# A nanobody against a Pseudoalteromonas antitoxin domain

The surface covered by the nanobody combined aromatic and aliphatic side chains on helices with neighboring loops and the chain's C-terminal tail. It belonged to an antitoxin Xre/MbcA/ParS toxin-binding domain-containing protein from Pseudoalteromonas. All structures and changes in binding described here came from prediction, not experiment.

Target sequence: MKSSGVYAFASLMGWDMATVANALGTTSATLSRCKSKSLSSQTSEHAIEVARLSMVGINYFGNIENWNAWLNTAHIQFNSRAPRLVLNSIRGRELIKNVIKQLQYGFTA

Starting nanobody: QVQLVESGGGSVQAGGSLRLSCAASGSSSSKYWRAWFRQAPGKGREGVAVIIGKTKYADAVKGRFTISQDNAKNTLYLQMNSLKPEDTAMYYCAALHPGDLQYLPSRPEEYQYWGQGTQVTVSS

Predicted starting complex, target first:
């Protein structure tokens, strides 16, 4: 994946580069050095998974603004941390996905 | 600040219908999800219906009640058909910011703003 795809995603989501770098498990400096170049295989896989998760979140919360608000707010199910802070791990993304599934089953789960 | 005002309650015989309205006002009111709750005498508030992307209903009202909203009027509706005596309760409109959702949108503890309620009484 080209680093330009990460910049486009960050712009779409309204994320600053520190936020997107953290979500991908890398640094702003690393992303800056890769400008217009290909990302590592690991960083590319993280970017795809964060994008997939964001599509799930946007679909549930209705728009990007609501998804961002939820990601940036401390939640009990995330040990009183914002879900954004766990985007860089497989287990963290699975936790977010599972929480959204619970929310989808509200009255009837 | 969000203000919620319910209307449309009243008395009706079993099998009848009522339509409740919840008008929302205040700056930023469009950012909030809204839901219907009810409280029978001596009982806690229970979730009835929510509209969060998709509509969801408590099992007791599924198929009989329909939640909807008017995009232009910032107004939430609850169409209640085939009413039963056990539907007798004070009905409340409530508002929740999506970012503050912790567990389930059916839980009254999730909601920051509440209307004063409208009474629905269903006689045998």

Numbering runs sequentially along each chain, not by an antibody scheme. All mutations were in the binder, and each step was made on, and compared with, the best design so far.

At the start, the binder's CDR1 laid Trp33 against target Tyr60 and Phe61. CDR2 gathered around target Tyr60 and Phe107, while CDR3 reached from target Asn66 across the His75–Gln77 loop to the tail.

## CDR2, CDR3 and the target's tail

Step 1 combined p.Lys31Asp (CDR1), p.Lys56Arg (CDR2) and p.Leu104Pro (CDR3). The variant was far more likely to bind, by the model, and all three were carried forward. Position 31 went from grazing target Glu65 to having no steady partner. Lys56 had hydrogen-bonded to the backbone of target Leu103 and Gln104; Arg56 instead lay against target Tyr60, Phe107 and Thr108, where its flat guanidinium could suit the aromatic rings. Position 104 exchanged target Gly106 for Leu103 and Tyr105, with proline perhaps stiffening the loop.

Elsewhere, binder Tyr57 gained a backbone-to-backbone hydrogen bond with target Thr108, and framework Lys62 bonded to target Thr108 and the Ala109 backbone. Binder Trp33 left target Tyr60, binder Ala58 left target Phe107, and binder Gln102 lost its hydrogen bond to target His75. No single mutation could be credited.

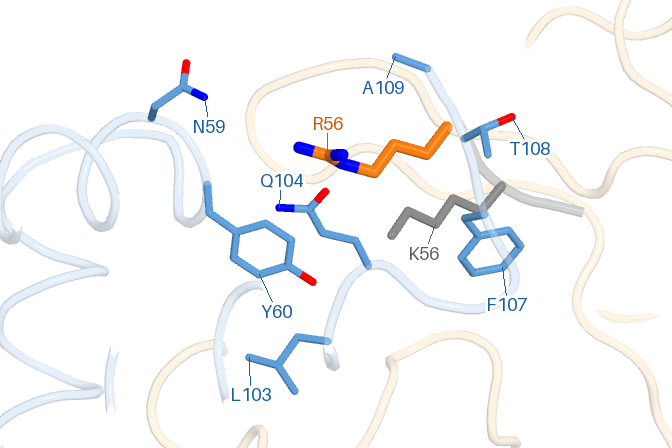
The p.Lys56Arg site near target Tyr60, Phe107 and Thr108, with the old side chain gray, the new one orange and target residues blue. Here and below, any dashes link polar atoms that lie close in one sampled model; a bond that most other predictions lack is treated as absent in the text.

Step 2, with p.Ile52Leu (CDR2) and p.His97Asn and p.Ser106Leu (CDR3), was strongly disfavored by the calculation. Ile52 had rested on target Tyr60, His97 had skimmed target Ala69, and Ser106 had hydrogen-bonded to the target Tyr105 backbone. Leucine lacks serine's hydroxyl, a possible cost, but the variant could not be placed reliably, so its contacts were unknown.

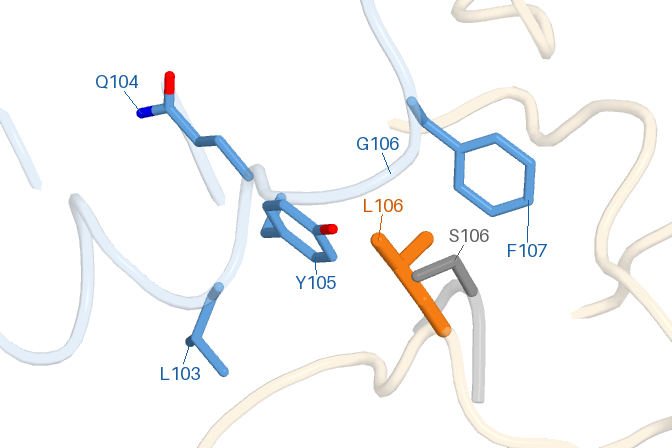
The p.Ser106Leu variant laid onto the earlier pose, near target Tyr105, Gly106 and Phe107.

Step 3 introduced p.Val50Phe and p.Arg56Ser (CDR2) with p.Tyr103Phe (CDR3), and underperformed in silico. Position 50 still met target Phe107, and Phe103 added target Gln77 to its Ile76 contact. The short Ser56 kept target Phe107 but lost Tyr60 and Thr108. Binder Tyr57 and Lys62 also lost their bonds to the tail, which probably outweighed gains by binder Trp33 at target Tyr60 and binder Ser106 at target Gly106.

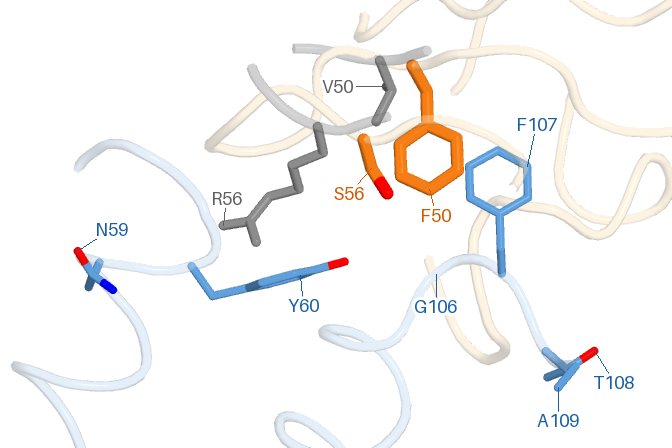
The p.Arg56Ser and p.Val50Phe sites near target Tyr60, Phe107 and Thr108.

Step 4, p.Thr55Gly in CDR2, left binding about as likely, by the model, and was not kept. Both residues only brushed target Thr108 and Ala109, suggesting that the side chain contributed little. Binder Ile52 and Lys54 picked up target Phe61 and Ala109, respectively, while binder Leu101 lost target Tyr60.

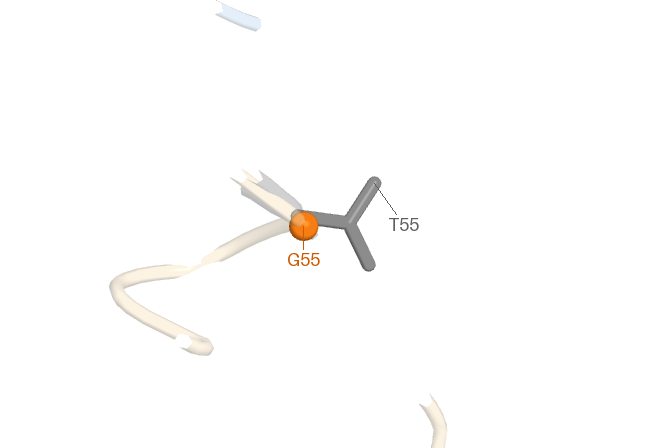
The p.Thr55Gly site, with no target residue close enough to draw.

In step 5, p.Val50Leu and p.Gly53Ser (CDR2) with p.Pro105Gly (CDR3) underperformed badly in silico. Val50 had touched target Phe107, Gly53 had lain lightly by target Tyr60 and Gly62, and Pro105 had met target Leu103. No dependable complex emerged. Replacing proline with glycine may have loosened CDR3 while removing a nonpolar contact.

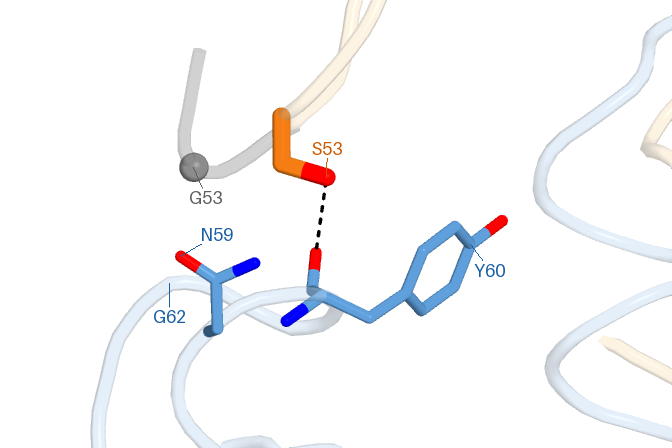
The p.Gly53Ser site near target Asn59, Tyr60 and Gly62.

Step 6 made p.Gly53Ile and p.Tyr57His (CDR2) plus p.Gly99Lys (CDR3), and was far less likely to bind, by the model. The binding mode became uncertain. Gly53 had bordered target Tyr60, and Gly99 had grazed target Ala69, Trp70, Thr73 and His75, so side chains there may have lacked room. Tyr57 had bonded through its backbone, which histidine could in principle also do.

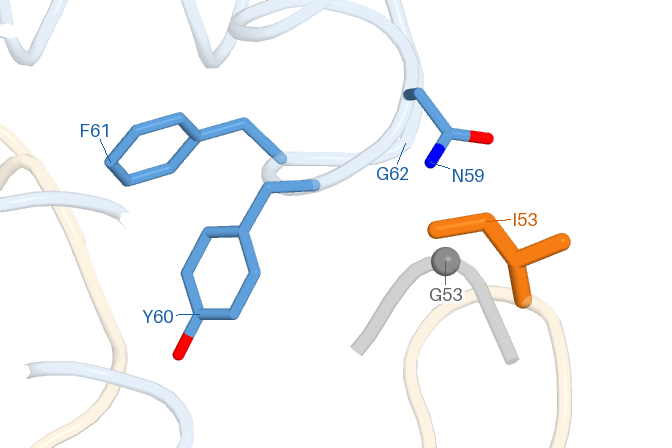
The p.Gly53Ile variant laid onto the earlier pose, near target Tyr60, Phe61 and Gly62.

## CDR3 beside target Trp70 and Leu103

Step 7 changed CDR3 through p.Pro98Leu, p.Gly99Val and p.Leu101Gly, and the calculation heavily disfavored it. Pro98 had sat against target Asn66. Leu101 had bridged target Tyr60 and Leu103, with its backbone bonded to target Trp70. Glycine could not supply that hydrophobic bridge, though without a trustworthy pose the cause remained open.

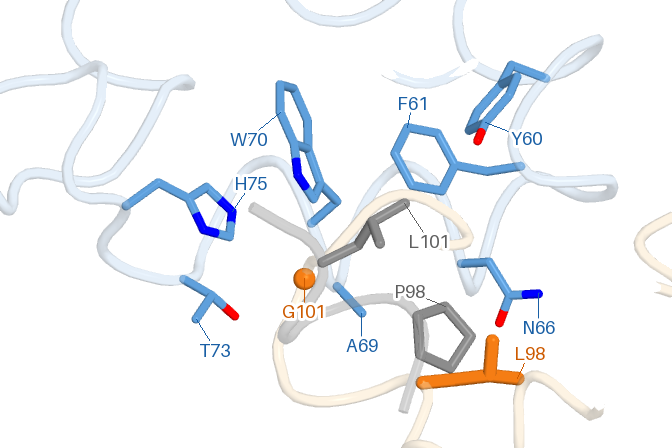
The p.Leu101Gly and p.Pro98Leu variant laid onto the earlier pose, near target Tyr60, Asn66 and Trp70.

Step 8, comprising p.Gly99Tyr, p.Leu101Phe and p.Ser106Ile in CDR3, underperformed by a wide margin in silico. It too lacked a settled pose. Two new rings may have crowded the space beside target Trp70, and isoleucine could not reproduce the serine hydroxyl near target Tyr105.

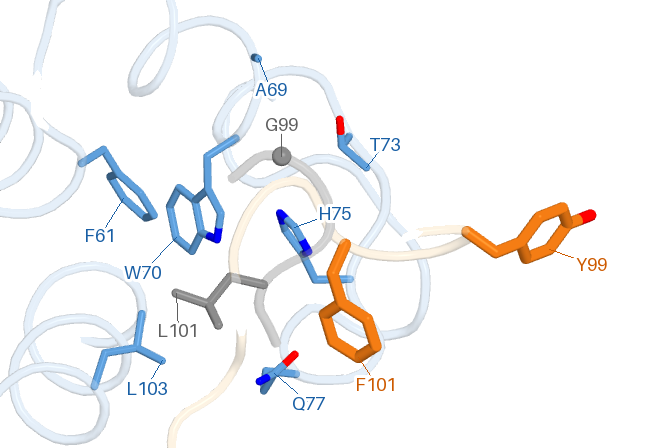
The p.Leu101Phe and p.Gly99Tyr sites near target Trp70, His75 and Leu103.

## The aromatic patch and its borders

Step 9 joined p.Trp33Phe (CDR1), p.Arg56Lys (CDR2) and p.Pro105Val (CDR3), and was less likely to bind, by the model. Phe33 kept target Phe61 and added Asn66. Lys56 held target Phe107 and Thr108 but lost Tyr60. Val105 touched target Phe107 and bonded backbone-to-backbone with target Leu103, yet neither it nor binder Pro104 packed against that leucine any longer. Thinner coverage of target Tyr60 and Leu103 may have explained the decline.

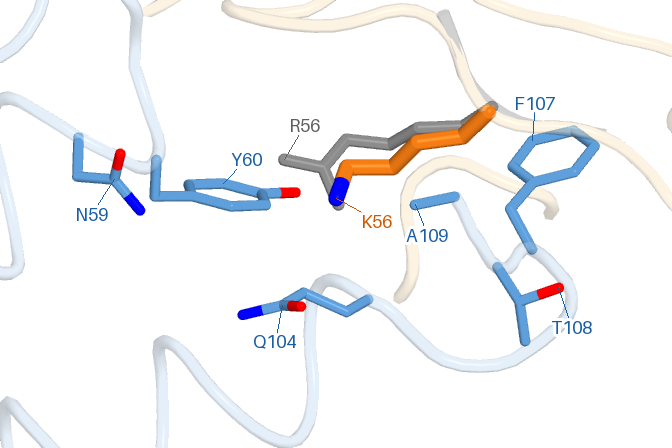
The p.Arg56Lys site near target Tyr60, Phe107 and Thr108.

Step 10, p.Gln112Asp in CDR3, was neither favored nor disfavored by the calculation, and was dropped. Neither residue had a lasting contact with the target, so the added charge apparently mattered little.

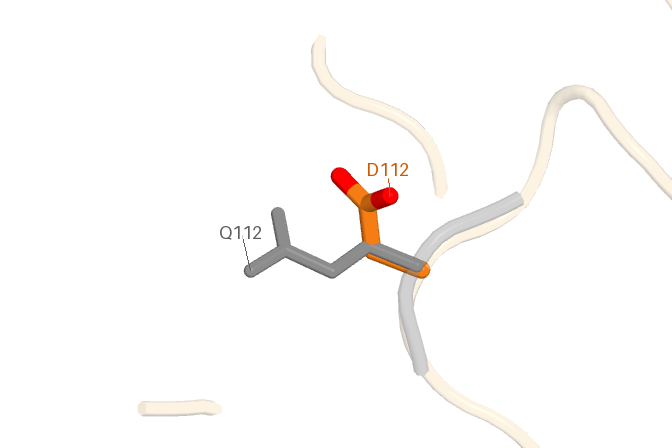
The p.Gln112Asp site, with no target residue near enough to show.

With p.Lys54Gln, p.Thr55Trp and p.Tyr57Phe in CDR2, step 11 was much less likely to bind, by the model. Lys54 had brushed target Asn59 and Ala109, and Thr55 the tail. No reliable placement was found. A bulky tryptophan might have disturbed the nearby backbone pairing of position 57 with target Thr108.

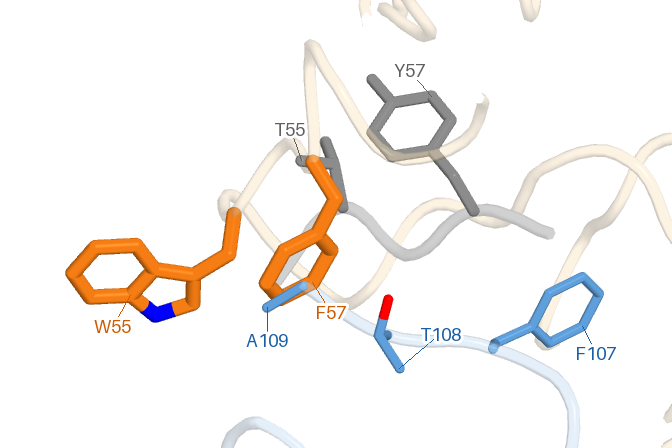
The p.Thr55Trp and p.Tyr57Phe variant laid onto the earlier pose, near target Phe107, Thr108 and Ala109.

## CDR3 along the target's His75–Gln77 loop

Step 12 brought p.His97Ile, p.Tyr103Asn and p.Pro104Tyr into CDR3 and was sharply disfavored by the calculation. The complex was left unresolved. His97 had been marginal, but binder Tyr103 had covered target Ile76, and Pro104 had met target Leu103 and Tyr105. Losing both an aromatic contact and proline's constraint was a plausible cause.

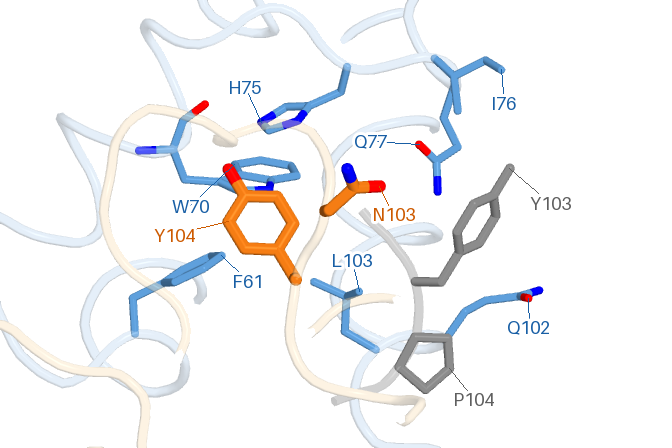
The p.Pro104Tyr and p.Tyr103Asn variant laid onto the earlier pose, near target Ile76, Gln77 and Leu103.

In step 13, p.Gly53Leu (CDR2) with p.Leu101Gln and p.Tyr103Arg (CDR3) greatly underperformed in silico. Polar or charged side chains replaced those facing hydrophobic target Tyr60, Leu103 and Ile76, and position 53 again gained bulk. Either might have hurt; the pose was too uncertain to tell.

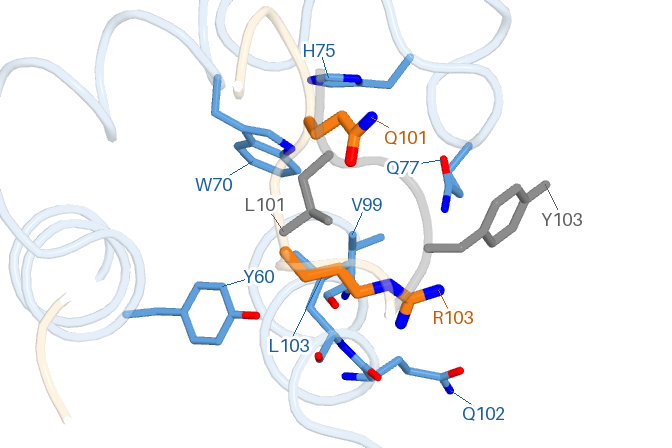
The p.Leu101Gln and p.Tyr103Arg variant laid onto the earlier pose, near target Tyr60, Trp70 and Leu103.

Step 14 applied p.Arg56Lys (CDR2) with p.Gln102Leu and p.Pro105Ser (CDR3), making binding far less likely, by the model. Binder Gln102 had lain against target His75, bonding through its side chain to the target Ile76 backbone and through its backbone to target Gln77. Leucine cannot make the side-chain bond. No credible pose remained to separate this from possible losses at target Tyr60 and Leu103.

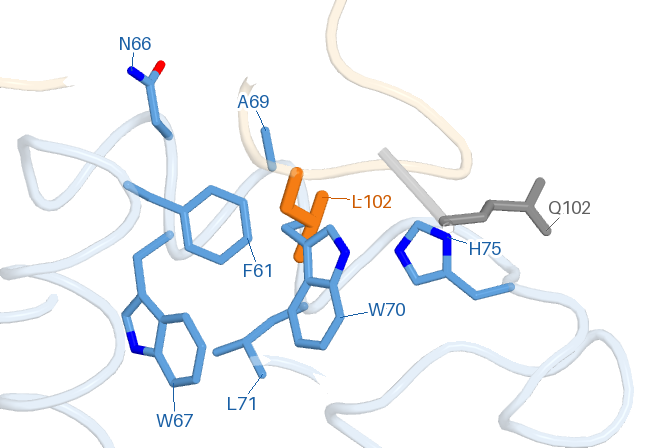
The p.Gln102Leu variant laid onto the earlier pose, near target Asn66, Trp70 and His75.

Step 15 tried p.Val50Leu and p.Arg56Thr (CDR2) with p.Gln102Leu (CDR3), and the calculation strongly disfavored it. Again the binder had no dependable position. The missing glutamine amide was a suspect shared with step 14, but both mutated CDR2 residues had also supported target Phe107.

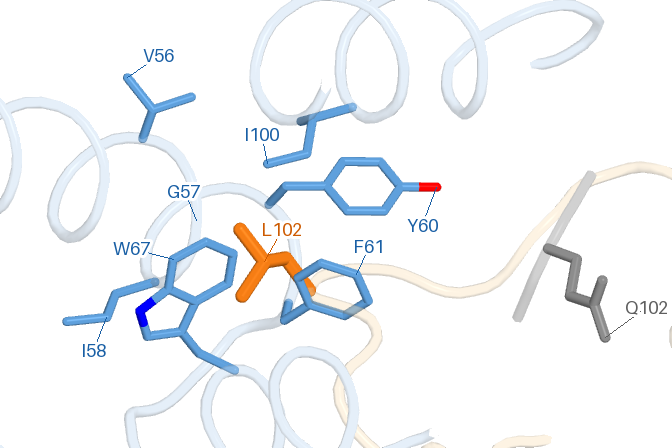
The p.Gln102Leu variant laid onto the earlier pose, near target Tyr60, Phe61 and Trp67.

## CDR1 and the flanks of CDR3

Step 16, p.Trp33Phe alone in CDR1, outperformed the best design so far in silico and was carried forward. Tryptophan had met target Phe61; phenylalanine kept it and added target Asn66, suggesting that the smaller ring fitted better. The decline in step 9 therefore probably came from one or both of its other mutations.

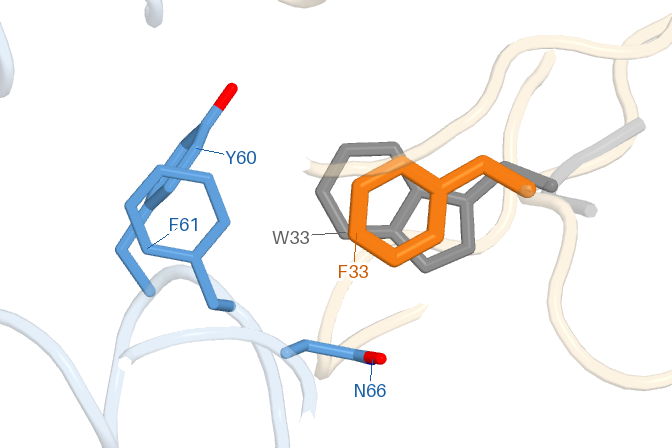
The p.Trp33Phe site near target Tyr60, Phe61 and Asn66.

Step 17, p.Asp100Asn in CDR3, performed about the same in silico and was set aside. Both residues merely grazed target Thr73, so the charge seemed dispensable. Binder Pro105 gained contact with target Phe107, without evident benefit.

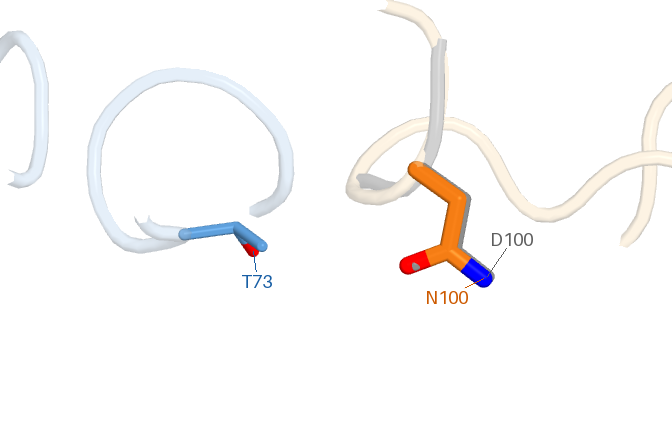
The p.Asp100Asn site beside target Thr73.

After p.Ser106Asp in CDR3, step 18 was about equally likely to bind, by the model, and was not retained. Aspartate stayed against target Gly106 and Phe107 but lost the bond to the target Tyr105 backbone. Binder Arg56 picked up target Thr108, and binder Pro105 shifted from target Leu103 to Phe107. The serine bond thus appeared nonessential, making bulk or the accompanying mutations likelier explanations for steps 2 and 8.

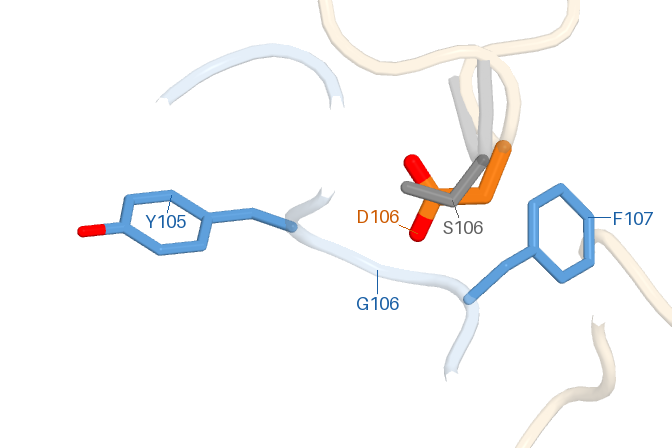
The p.Ser106Asp site near target Tyr105, Gly106 and Phe107.

Step 19 combined p.Val50Ile (CDR2) with p.Gly99Ala and p.Pro105Tyr (CDR3), and underperformed severely in silico. Each enlarged a residue, beside target Phe107, Trp70 and Leu103, respectively. Crowding was possible, but no firm pose was available to confirm it.

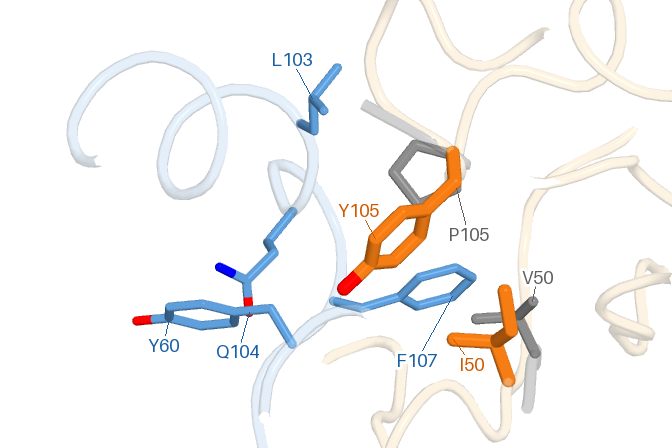
The p.Pro105Tyr and p.Val50Ile sites near target Tyr60, Leu103 and Phe107.

## The interface as a whole

The best design overall came from step 16 and carried p.Lys31Asp, p.Trp33Phe, p.Lys56Arg and p.Leu104Pro. By the model, it was far more likely to bind than the starting nanobody, and its interface was confidently predicted.

Final nanobody: QVQLVESGGGSVQAGGSLRLSCAASGSSSSDYFRAWFRQAPGKGREGVAVIIGKTRYADAVKGRFTISQDNAKNTLYLQMNSLKPEDTAMYYCAALHPGDLQYPPSRPEEYQYWGQGTQVTVSS

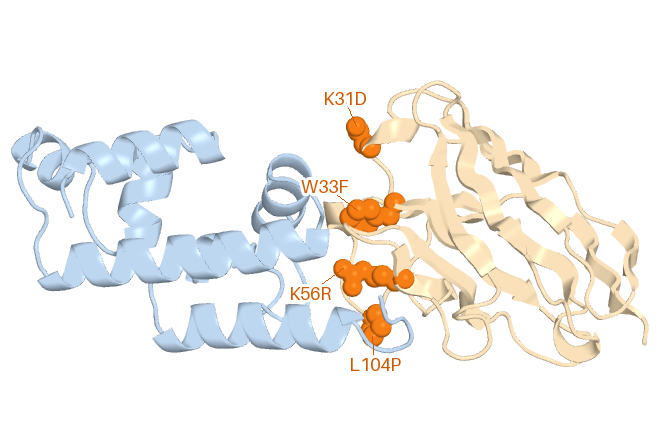
The whole final complex, with the target pale blue, the binder pale orange and side chains that differ from the start as orange spheres.

The predictions favored close cover of the target's hydrophobic patch: binder Phe33 on target Phe61 and Asn66, Ile52 on target Tyr60, Val50 on target Phe107, and a long Arg56 spanning both target Tyr60 and Phe107. Aliphatic Leu101 and compact Pro104 and Pro105 surrounded target Leu103, while Pro98 met target Asn66. Hydrogen bonds secured the edges, from binder Gln102 to the target's Ile76 and Gln77 and from the Tyr57 backbone and Lys62 to the target's tail. Binder positions 55, 100, 106 and 112 tolerated the single mutations tried.

The calculation disfavored variants that added side chains at binder Gly53 or Gly99, put bulky hydrophobic residues at 106, placed nonaromatic polar residues at 103, or replaced Arg56, Leu101, Gln102 or the CDR3 prolines. These changes always came in combinations, so they are patterns to avoid rather than proven individual penalties.